The target is a virulence factor domain-containing protein from Pseudomonadota.

Target sequence, possibly a single domain: MEKVIVCWRDVPAQVIIKHRRKRATVELSERFQKAIDKAAMRAGKADSDAYMEDWCRRSSPHAGVGSLEDIAKNVADSIESDYSDDVLSKMVADVGYRVR

Starting nanobody, numbered sequentially along the chain: QVQLQESGGGLVQPGGSLRLSCAASGSISSIIAMGWYRQVPGKERELVATIAGLMLRNFADSARGRFTISRGNAKNTVYLQMNNLKPEDTAVYYCWSVSAAEFIEETWGQGTQVTVSS

Structure prediction before any mutation:
Amino acid sequence: MEKVIVCWRDVPAQVIIKHRRKRATVELSERFQKAIDKAAMRAGKADSDAYMEDWCRRSSPHAGVGSLEDIAKNVADSIESDYSDDVLSKMVADVGYRVR
Amino acid sequence: QVQLQESGGGLVQPGGSLRLSCAASGSISSIIAMGWYRQVPGKERELVATIAGLMLRNFADSARGRFTISRGNAKNTVYLQMNNLKPEDTAVYYCWSVSAAEFIEETWGQGTQVTVSS
Repeated sequence: MEKVIVCWRDVPAQVIIKHRRKRATVELSERFQKAIDKAAMRAGKADSDAYMEDWCRRSSPHAGVGSLEDIAKNVADSIESDYSDDVLSKMVADVGYRVR
Repeated sequence: QVQLQESGGGLVQPGGSLRLSCAASGSISSIIAMGWYRQVPGKERELVATIAGLMLRNFADSARGRFTISRGNAKNTVYLQMNNLKPEDTAVYYCWSVSAAEFIEETWGQGTQVTVSS
């Protein structure tokens, strides 16, 4: 099965788990979109065309047990834990990029 | 797929006001931007106002100061408040949305006619 993370630059927004012809989607909490808004403003990418340019998808093979919905929720929970408010604030300061 | 339904167009006198509404349905969780474009016969569609993300608003110069754009309680509804309307605002107004999932995809509504005086 496939895991797709939909991001604006490095800031994740959505998790998609795909298997065969089925998918499950989980939206991350609003603090991620707030961070994206702030980063886009700082980067001078707030107008529609510039904003759309930096949306990207990151696909990888994924192994999980249970329904696609449970797998998507588990991935989303892991991202929520990994991206503290402090991490997101630092990413906003770096215009949407995560420190290496 | 996203489906867009506009409402609120019509005939109004110069100096009047109209409020356009657009509701998105279908795969709305992937919507990253919504807004309004307009088209006068024989010309290309032109931007009127957009909201990207939560609060990133953009306006054409002709709309700035007269029009406001807002979201509903969920990210699937957008409103265009048009004040101090002029004859040159006469056009078909199209709701527009952008989804960002596996790929970037634009969706357009059917359009609603706005006519300022005649």

Every structure and outcome here is a computed prediction, and none rests on a binding measurement.

The first candidate makes the swap A52→L in the binder's CDR2. It brings a predicted gain and becomes the current lead. Alanine rests only against target Y51, while leucine also reaches D47 and S48, probably filling space that a methyl group leaves empty. Binder N58 picks up a hydrogen bond to the backbone of target A46, although binder I32 lets go of Y51 and binder L54 stops packing against target D37.

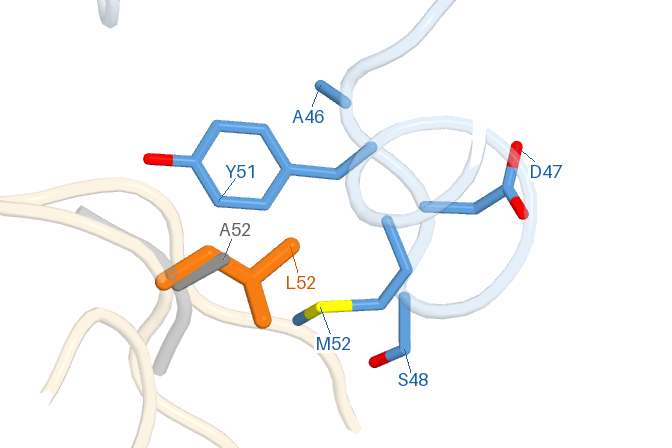
Binder A52→L beside target D47, S48 and Y51, with the old side chain gray, the new one orange and target residues blue. Dashes in these pictures mark polar contacts in a single prediction; the text counts only contacts that most of the models share.

Next come G53→A and L54→A in CDR2, with E102→D in CDR3. The predicted loss is large, and the current lead stays. No reliable pose emerges, so only the old contacts can be read. G53 lies close to target Q33, D37 and Y51, L54 covers the helical residues E30, Q33 and K34, and E102 pairs with target K18 and R23. Crowding at 53 or lost packing at 54 could each contribute.

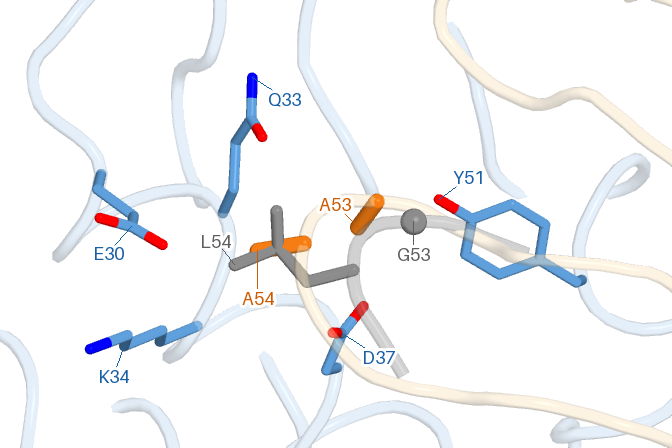
Binder L54→A and G53→A, with target E30, Q33, K34, D37 and Y51.

E102→D on its own leaves the prediction essentially unchanged, and the swap is not kept. Aspartate preserves the salt bridges to target K18 and R23 and the backbone hydrogen bond to R57. The shorter acid appears to serve equally well, which points to the CDR2 swaps as the trouble in the previous candidate.

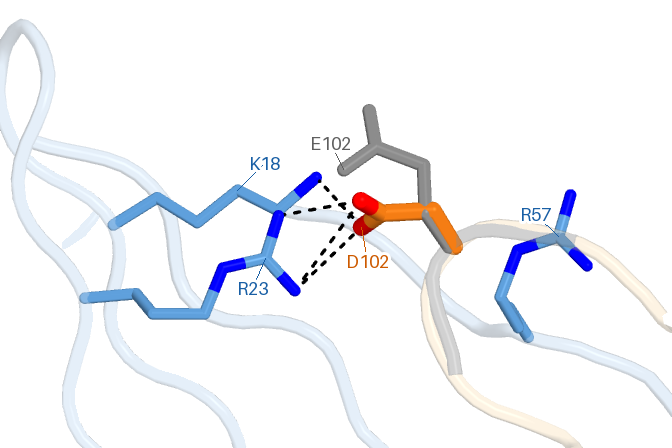
Binder E102→D near target K18, R23 and R57.

With G53→Q, the candidate suffers a large predicted loss and is dropped. Glycine only grazes target Q33, D37 and Y51, and with glutamine the binder has no dependable placement. Few contacts evidently do not make a position free to change. Glycine may let the loop approach the helix closely, or allow a backbone bend that other residues resist.

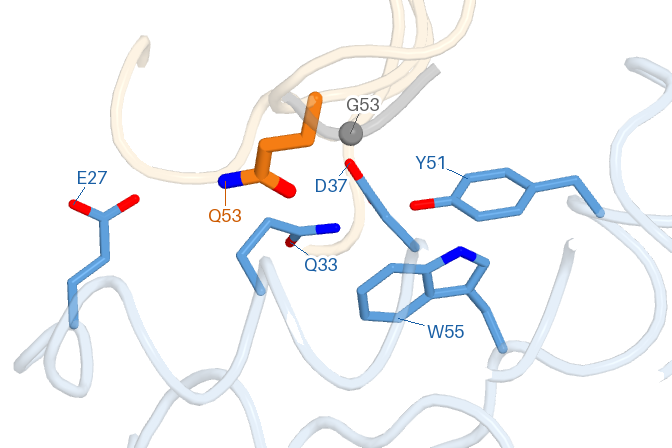
Binder G53→Q, laid onto the earlier design's pose, with target Q33, D37, Y51 and W55.

Pairing M55→L in CDR2 with A100→T in CDR3 yields a predicted gain, and both enter the current lead. Methionine contacts target D37. Leucine keeps that packing and the backbone hydrogen bond, and spreads onto K34 and K38, whose long carbon stems can support a nonpolar group. Threonine gives up alanine's contact with target W55 but packs against V6 and hydrogen-bonds to Q14 and, through backbone, R57. Binder A101 adds a backbone bond to target R23. Either swap, or both, could be responsible.

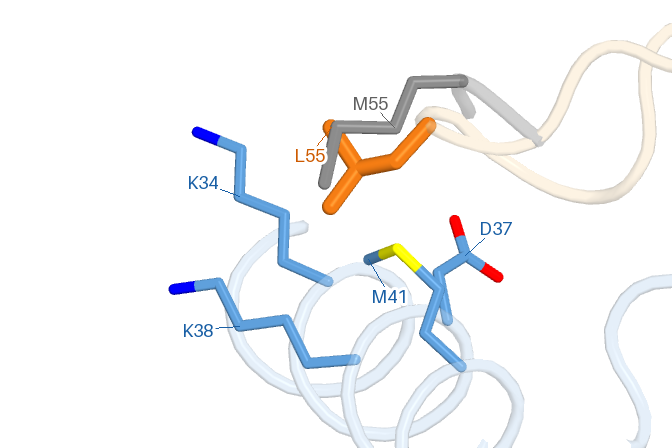
Binder M55→L with target K34, D37, K38 and M41.

The following candidate combines L55→E and L56→K in CDR2 with V98→T in CDR3. A large predicted loss rules it out, and no trustworthy complex is modelled. In the current lead, L55 lies along the target helix, L56 nestles among target D37, M41, A46 and Y51, and V98 touches target M52. All three swaps put polar groups where nonpolar ones pack, and the cost of stripping water from them may outweigh any attraction to nearby charges.

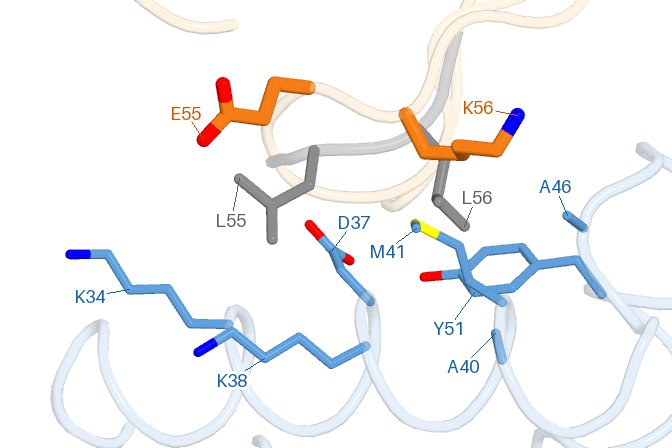
Binder L56→K and L55→E, with target K34, D37, K38, M41, A46 and Y51.

S30→G in CDR1 is tried with G53→R and N58→K in CDR2. This set produces a large predicted loss and is discarded. The new side chains cannot be placed with confidence. Beforehand, S30 only brushes target Q14 and E27, and N58 bonds to the backbone of target A46. Replacing G53 is the natural suspect, given the glutamine result, but the other swaps are not cleared.

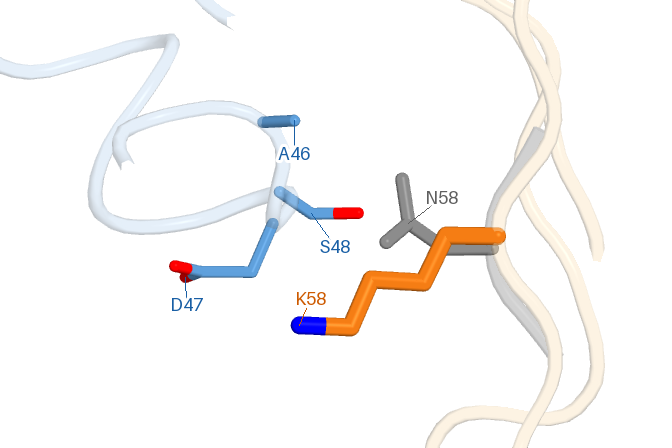
Binder N58→K, laid onto the earlier design's pose, beside target A46, D47 and S48.

For S29→H and S30→L in CDR1 plus L52→V in CDR2, the prediction holds level, so the current lead stands. Histidine loses serine's backbone hydrogen bond to target Q14, while leucine at 30 settles against Q14, E27 and W55. Valine keeps target S48 and Y51 and adds M52. Binder L55, meanwhile, stops packing against target K34, D37 and K38. The added and lost contacts may simply cancel.

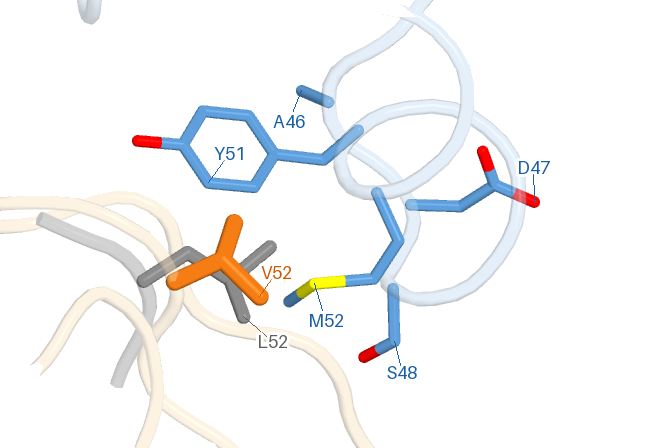
Binder L52→V with target D47, S48, Y51 and M52.

A33→I in CDR1 with F103→G in CDR3 gives neither a predicted gain nor a loss, and is not carried forward. Isoleucine reaches target Y51 and M52, where alanine scarcely meets M52, but binder I32 loses its own contact with that methionine. Position 103 only skims target R57 with either residue. Binder W96 gains target M52 and T100 gains target W55, while L54 leaves K34 and E102 loses its backbone bond to R57. Contacts seem to be redistributed without net benefit.

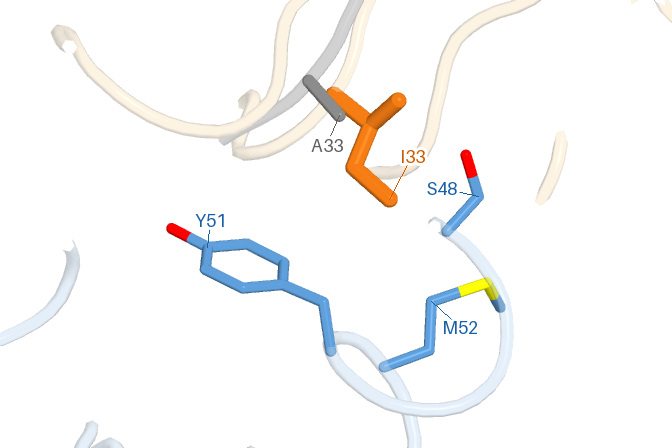
Binder A33→I near target S48, Y51 and M52.

Another candidate carries T50→L and N58→E in CDR2 and I104→L in CDR3. The outcome is a predicted gain, and all three join the current lead. Position 50 gives up its hydrogen bond to target S48. Glutamate at 58 trades asparagine's bond to target A46 for bonds to both the side chain and backbone of S48, and packs against D47 despite their like charges.

In CDR3, position 104 stays on target W55, and binder F103 now lies against W55, C56 and R57, while binder residues 100 to 102 lose their backbone bonds to R57. The new grip on S48 and the phenylalanine packing are both plausible sources of the gain, but no swap is isolated.

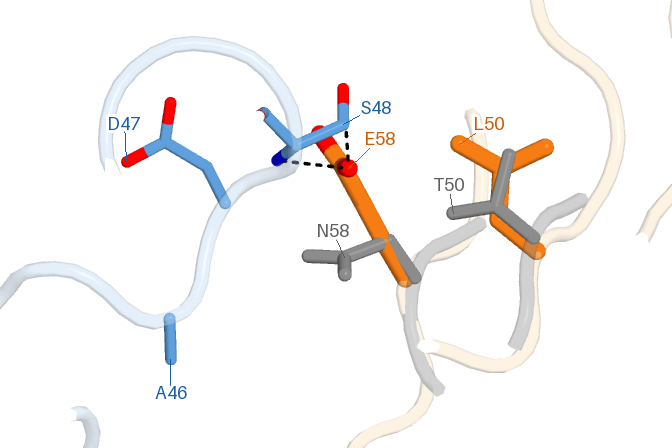
Binder N58→E and T50→L beside target A46, D47 and S48.

L56→I in CDR2 and L104→K in CDR3 together make no appreciable predicted difference, and neither is adopted. Isoleucine meets the same target residues as leucine: D37, M41, A46 and Y51. Lysine still packs against target W55 and adds hydrogen bonds to the backbone of M52 and W55. Its carbon stem can apparently stand in for leucine, with no evident reward for the extra bonds.

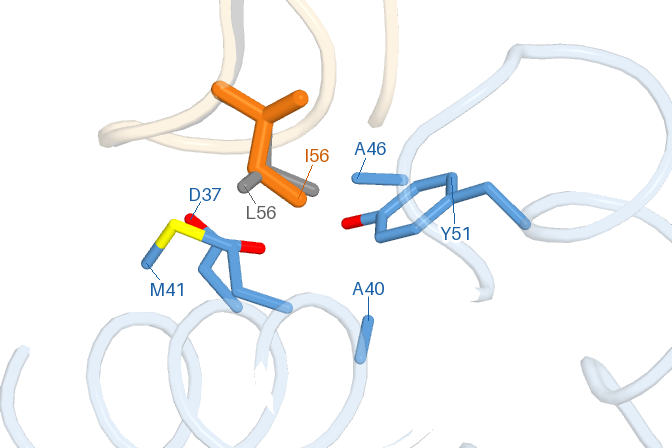
Binder L56→I with target D37, A40, M41, A46 and Y51.

S29→G in CDR1 accompanies L56→Y in CDR2. The candidate shows a large predicted loss and is set aside. Position 29 hardly touches target E27 before or after, though binder S30 gains a backbone bond to it. Tyrosine keeps target M41 and A46 but misses D37 and Y51, and neighboring binder L55 comes away from K34 and K38. The ring is probably too bulky for leucine's niche, although the glycine could also matter.

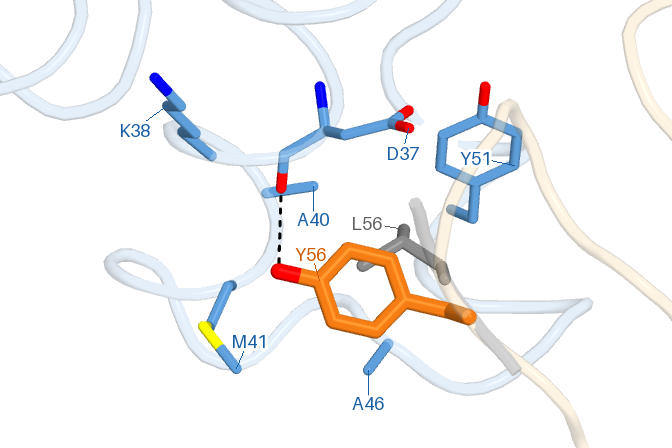
Binder L56→Y with target D37, K38, M41, A46 and Y51.

I32→P in CDR1, L52→F and G53→L in CDR2 add up to a large predicted loss, leaving the current lead in place. Proline keeps target W55 but loses M52. Phenylalanine trades target D47 for M52, and leucine at 53 packs against Q33, I36 and W55. Alongside these new contacts, binder L56 loses target D37 and Y51, and L55 loses K34. Added bulk may be pushing CDR2 out of its seat.

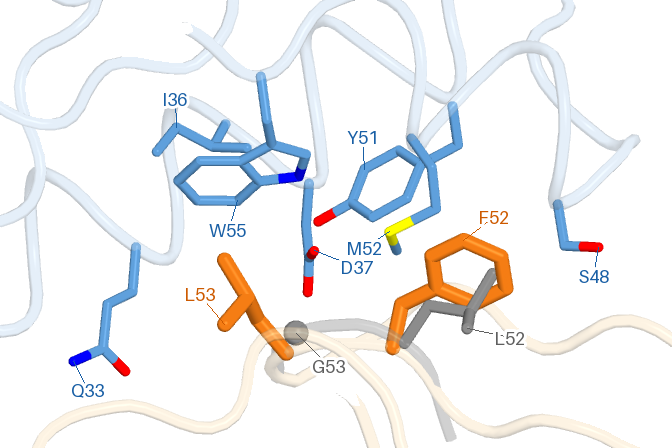
Binder L52→F and G53→L, with target Q33, I36, S48, Y51, M52 and W55.

The adjacent CDR2 swaps L55→A and L56→E cause a large predicted loss and are not retained. Alanine only just reaches target D37, without leucine's packing along the helix or its backbone hydrogen bond. Glutamate holds no stable contact at all. One side chain is likely too small, and the other brings a negative charge to a largely nonpolar spot beside the acidic D37.

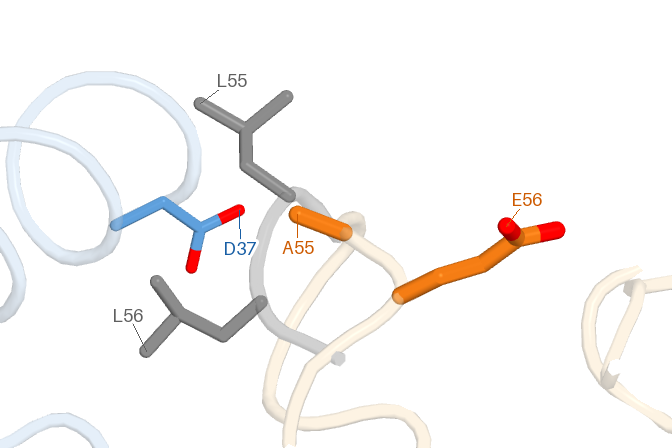
Binder L56→E and L55→A near target D37, with the old binder laid onto the new pose.

G53→Y and L55→H in CDR2 are combined with A101→W in CDR3. Here the predicted loss is large, and the current lead remains. Tyrosine contacts target A13, Q33, I36 and W55 and makes a backbone bond to D37, while tryptophan adds packing against target R23. Histidine, however, keeps only the backbone bond to D37. Binder L56 loses target A46 and Y51, and binder L52 loses S48. As with leucine at 53, new contacts seem to come at the expense of the surrounding loop's fit.

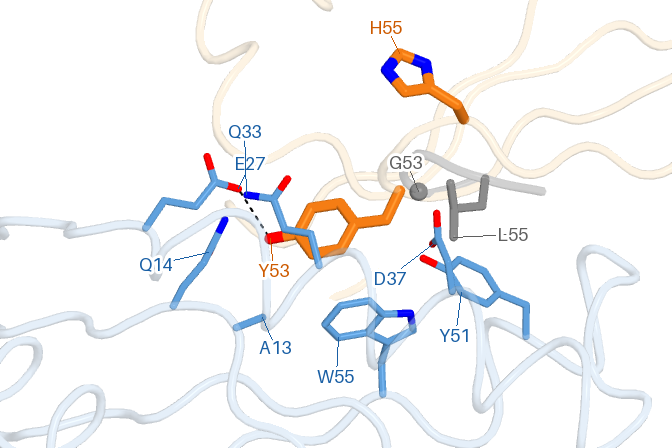
Binder G53→Y and L55→H, with target A13, Q33, D37, Y51 and W55.

Tested alone, L56→I is neutral in the prediction and is not taken up. Isoleucine again packs against target D37, M41, A46 and Y51, and binder E58 adds some packing against S48. The site appears to accept either branched nonpolar side chain of this size.

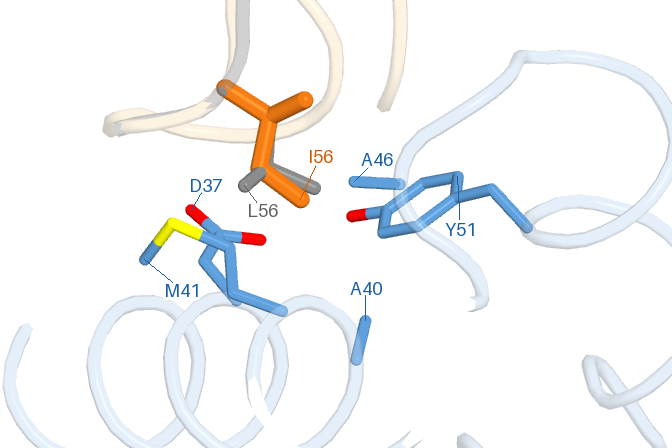
Binder L56→I among target D37, A40, M41, A46 and Y51.

The best design overall carries T50→L, A52→L, M55→L, N58→E, A100→T and I104→L. It shows a large predicted gain over the start, with a confidently modelled interface.

Its sequence is: QVQLQESGGGLVQPGGSLRLSCAASGSISSIIAMGWYRQVPGKERELVALILGLLLREFADSARGRFTISRGNAKNTVYLQMNNLKPEDTAVYYCWSVSTAEFLEETWGQGTQVTVSS

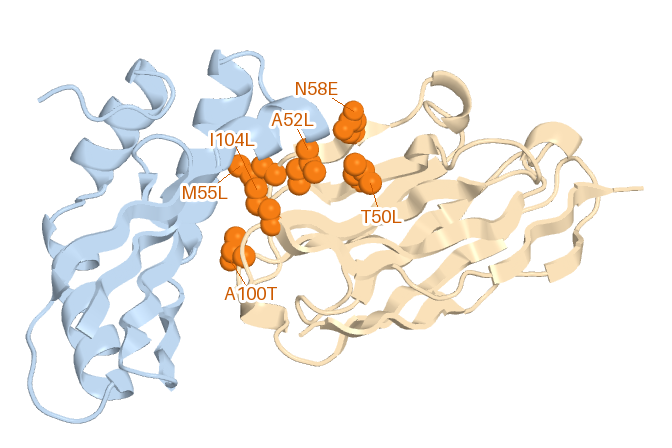
The whole final complex, with the target pale blue, the binder pale orange and side chains that differ from the start as orange spheres.

For this target, the predictions favor a CDR2 that lays medium-sized nonpolar side chains against the helices. Binder position 52 suits leucine against target S48 and Y51, with valine tolerated in one combination. Leucines at 54 and 55 cover the helix bearing target D37 and make backbone hydrogen bonds to that residue. Position 56 suits leucine or isoleucine between target M41 and Y51. Glycine is favored at 53, since every candidate replacing it shows a large predicted loss, although only glutamine is tested alone.

Around this core, the favored design uses binder E58 to hydrogen-bond to target S48, and S30 and T100 to bond to target Q14. Binder I32, V98, F103 and L104 supply nonpolar cover for target M52 and W55. The evidence for these comes from grouped swaps and modelled contacts, so it is less direct.

The predictions argue against a side chain at 53 and, from combined swaps, against charge at 55 or 56, shrinking 54 or 55 to alanine, and aromatic rings at 52, 55 or 56. Extra contacts are a poor trade when the CDR2 leucines lose their hold.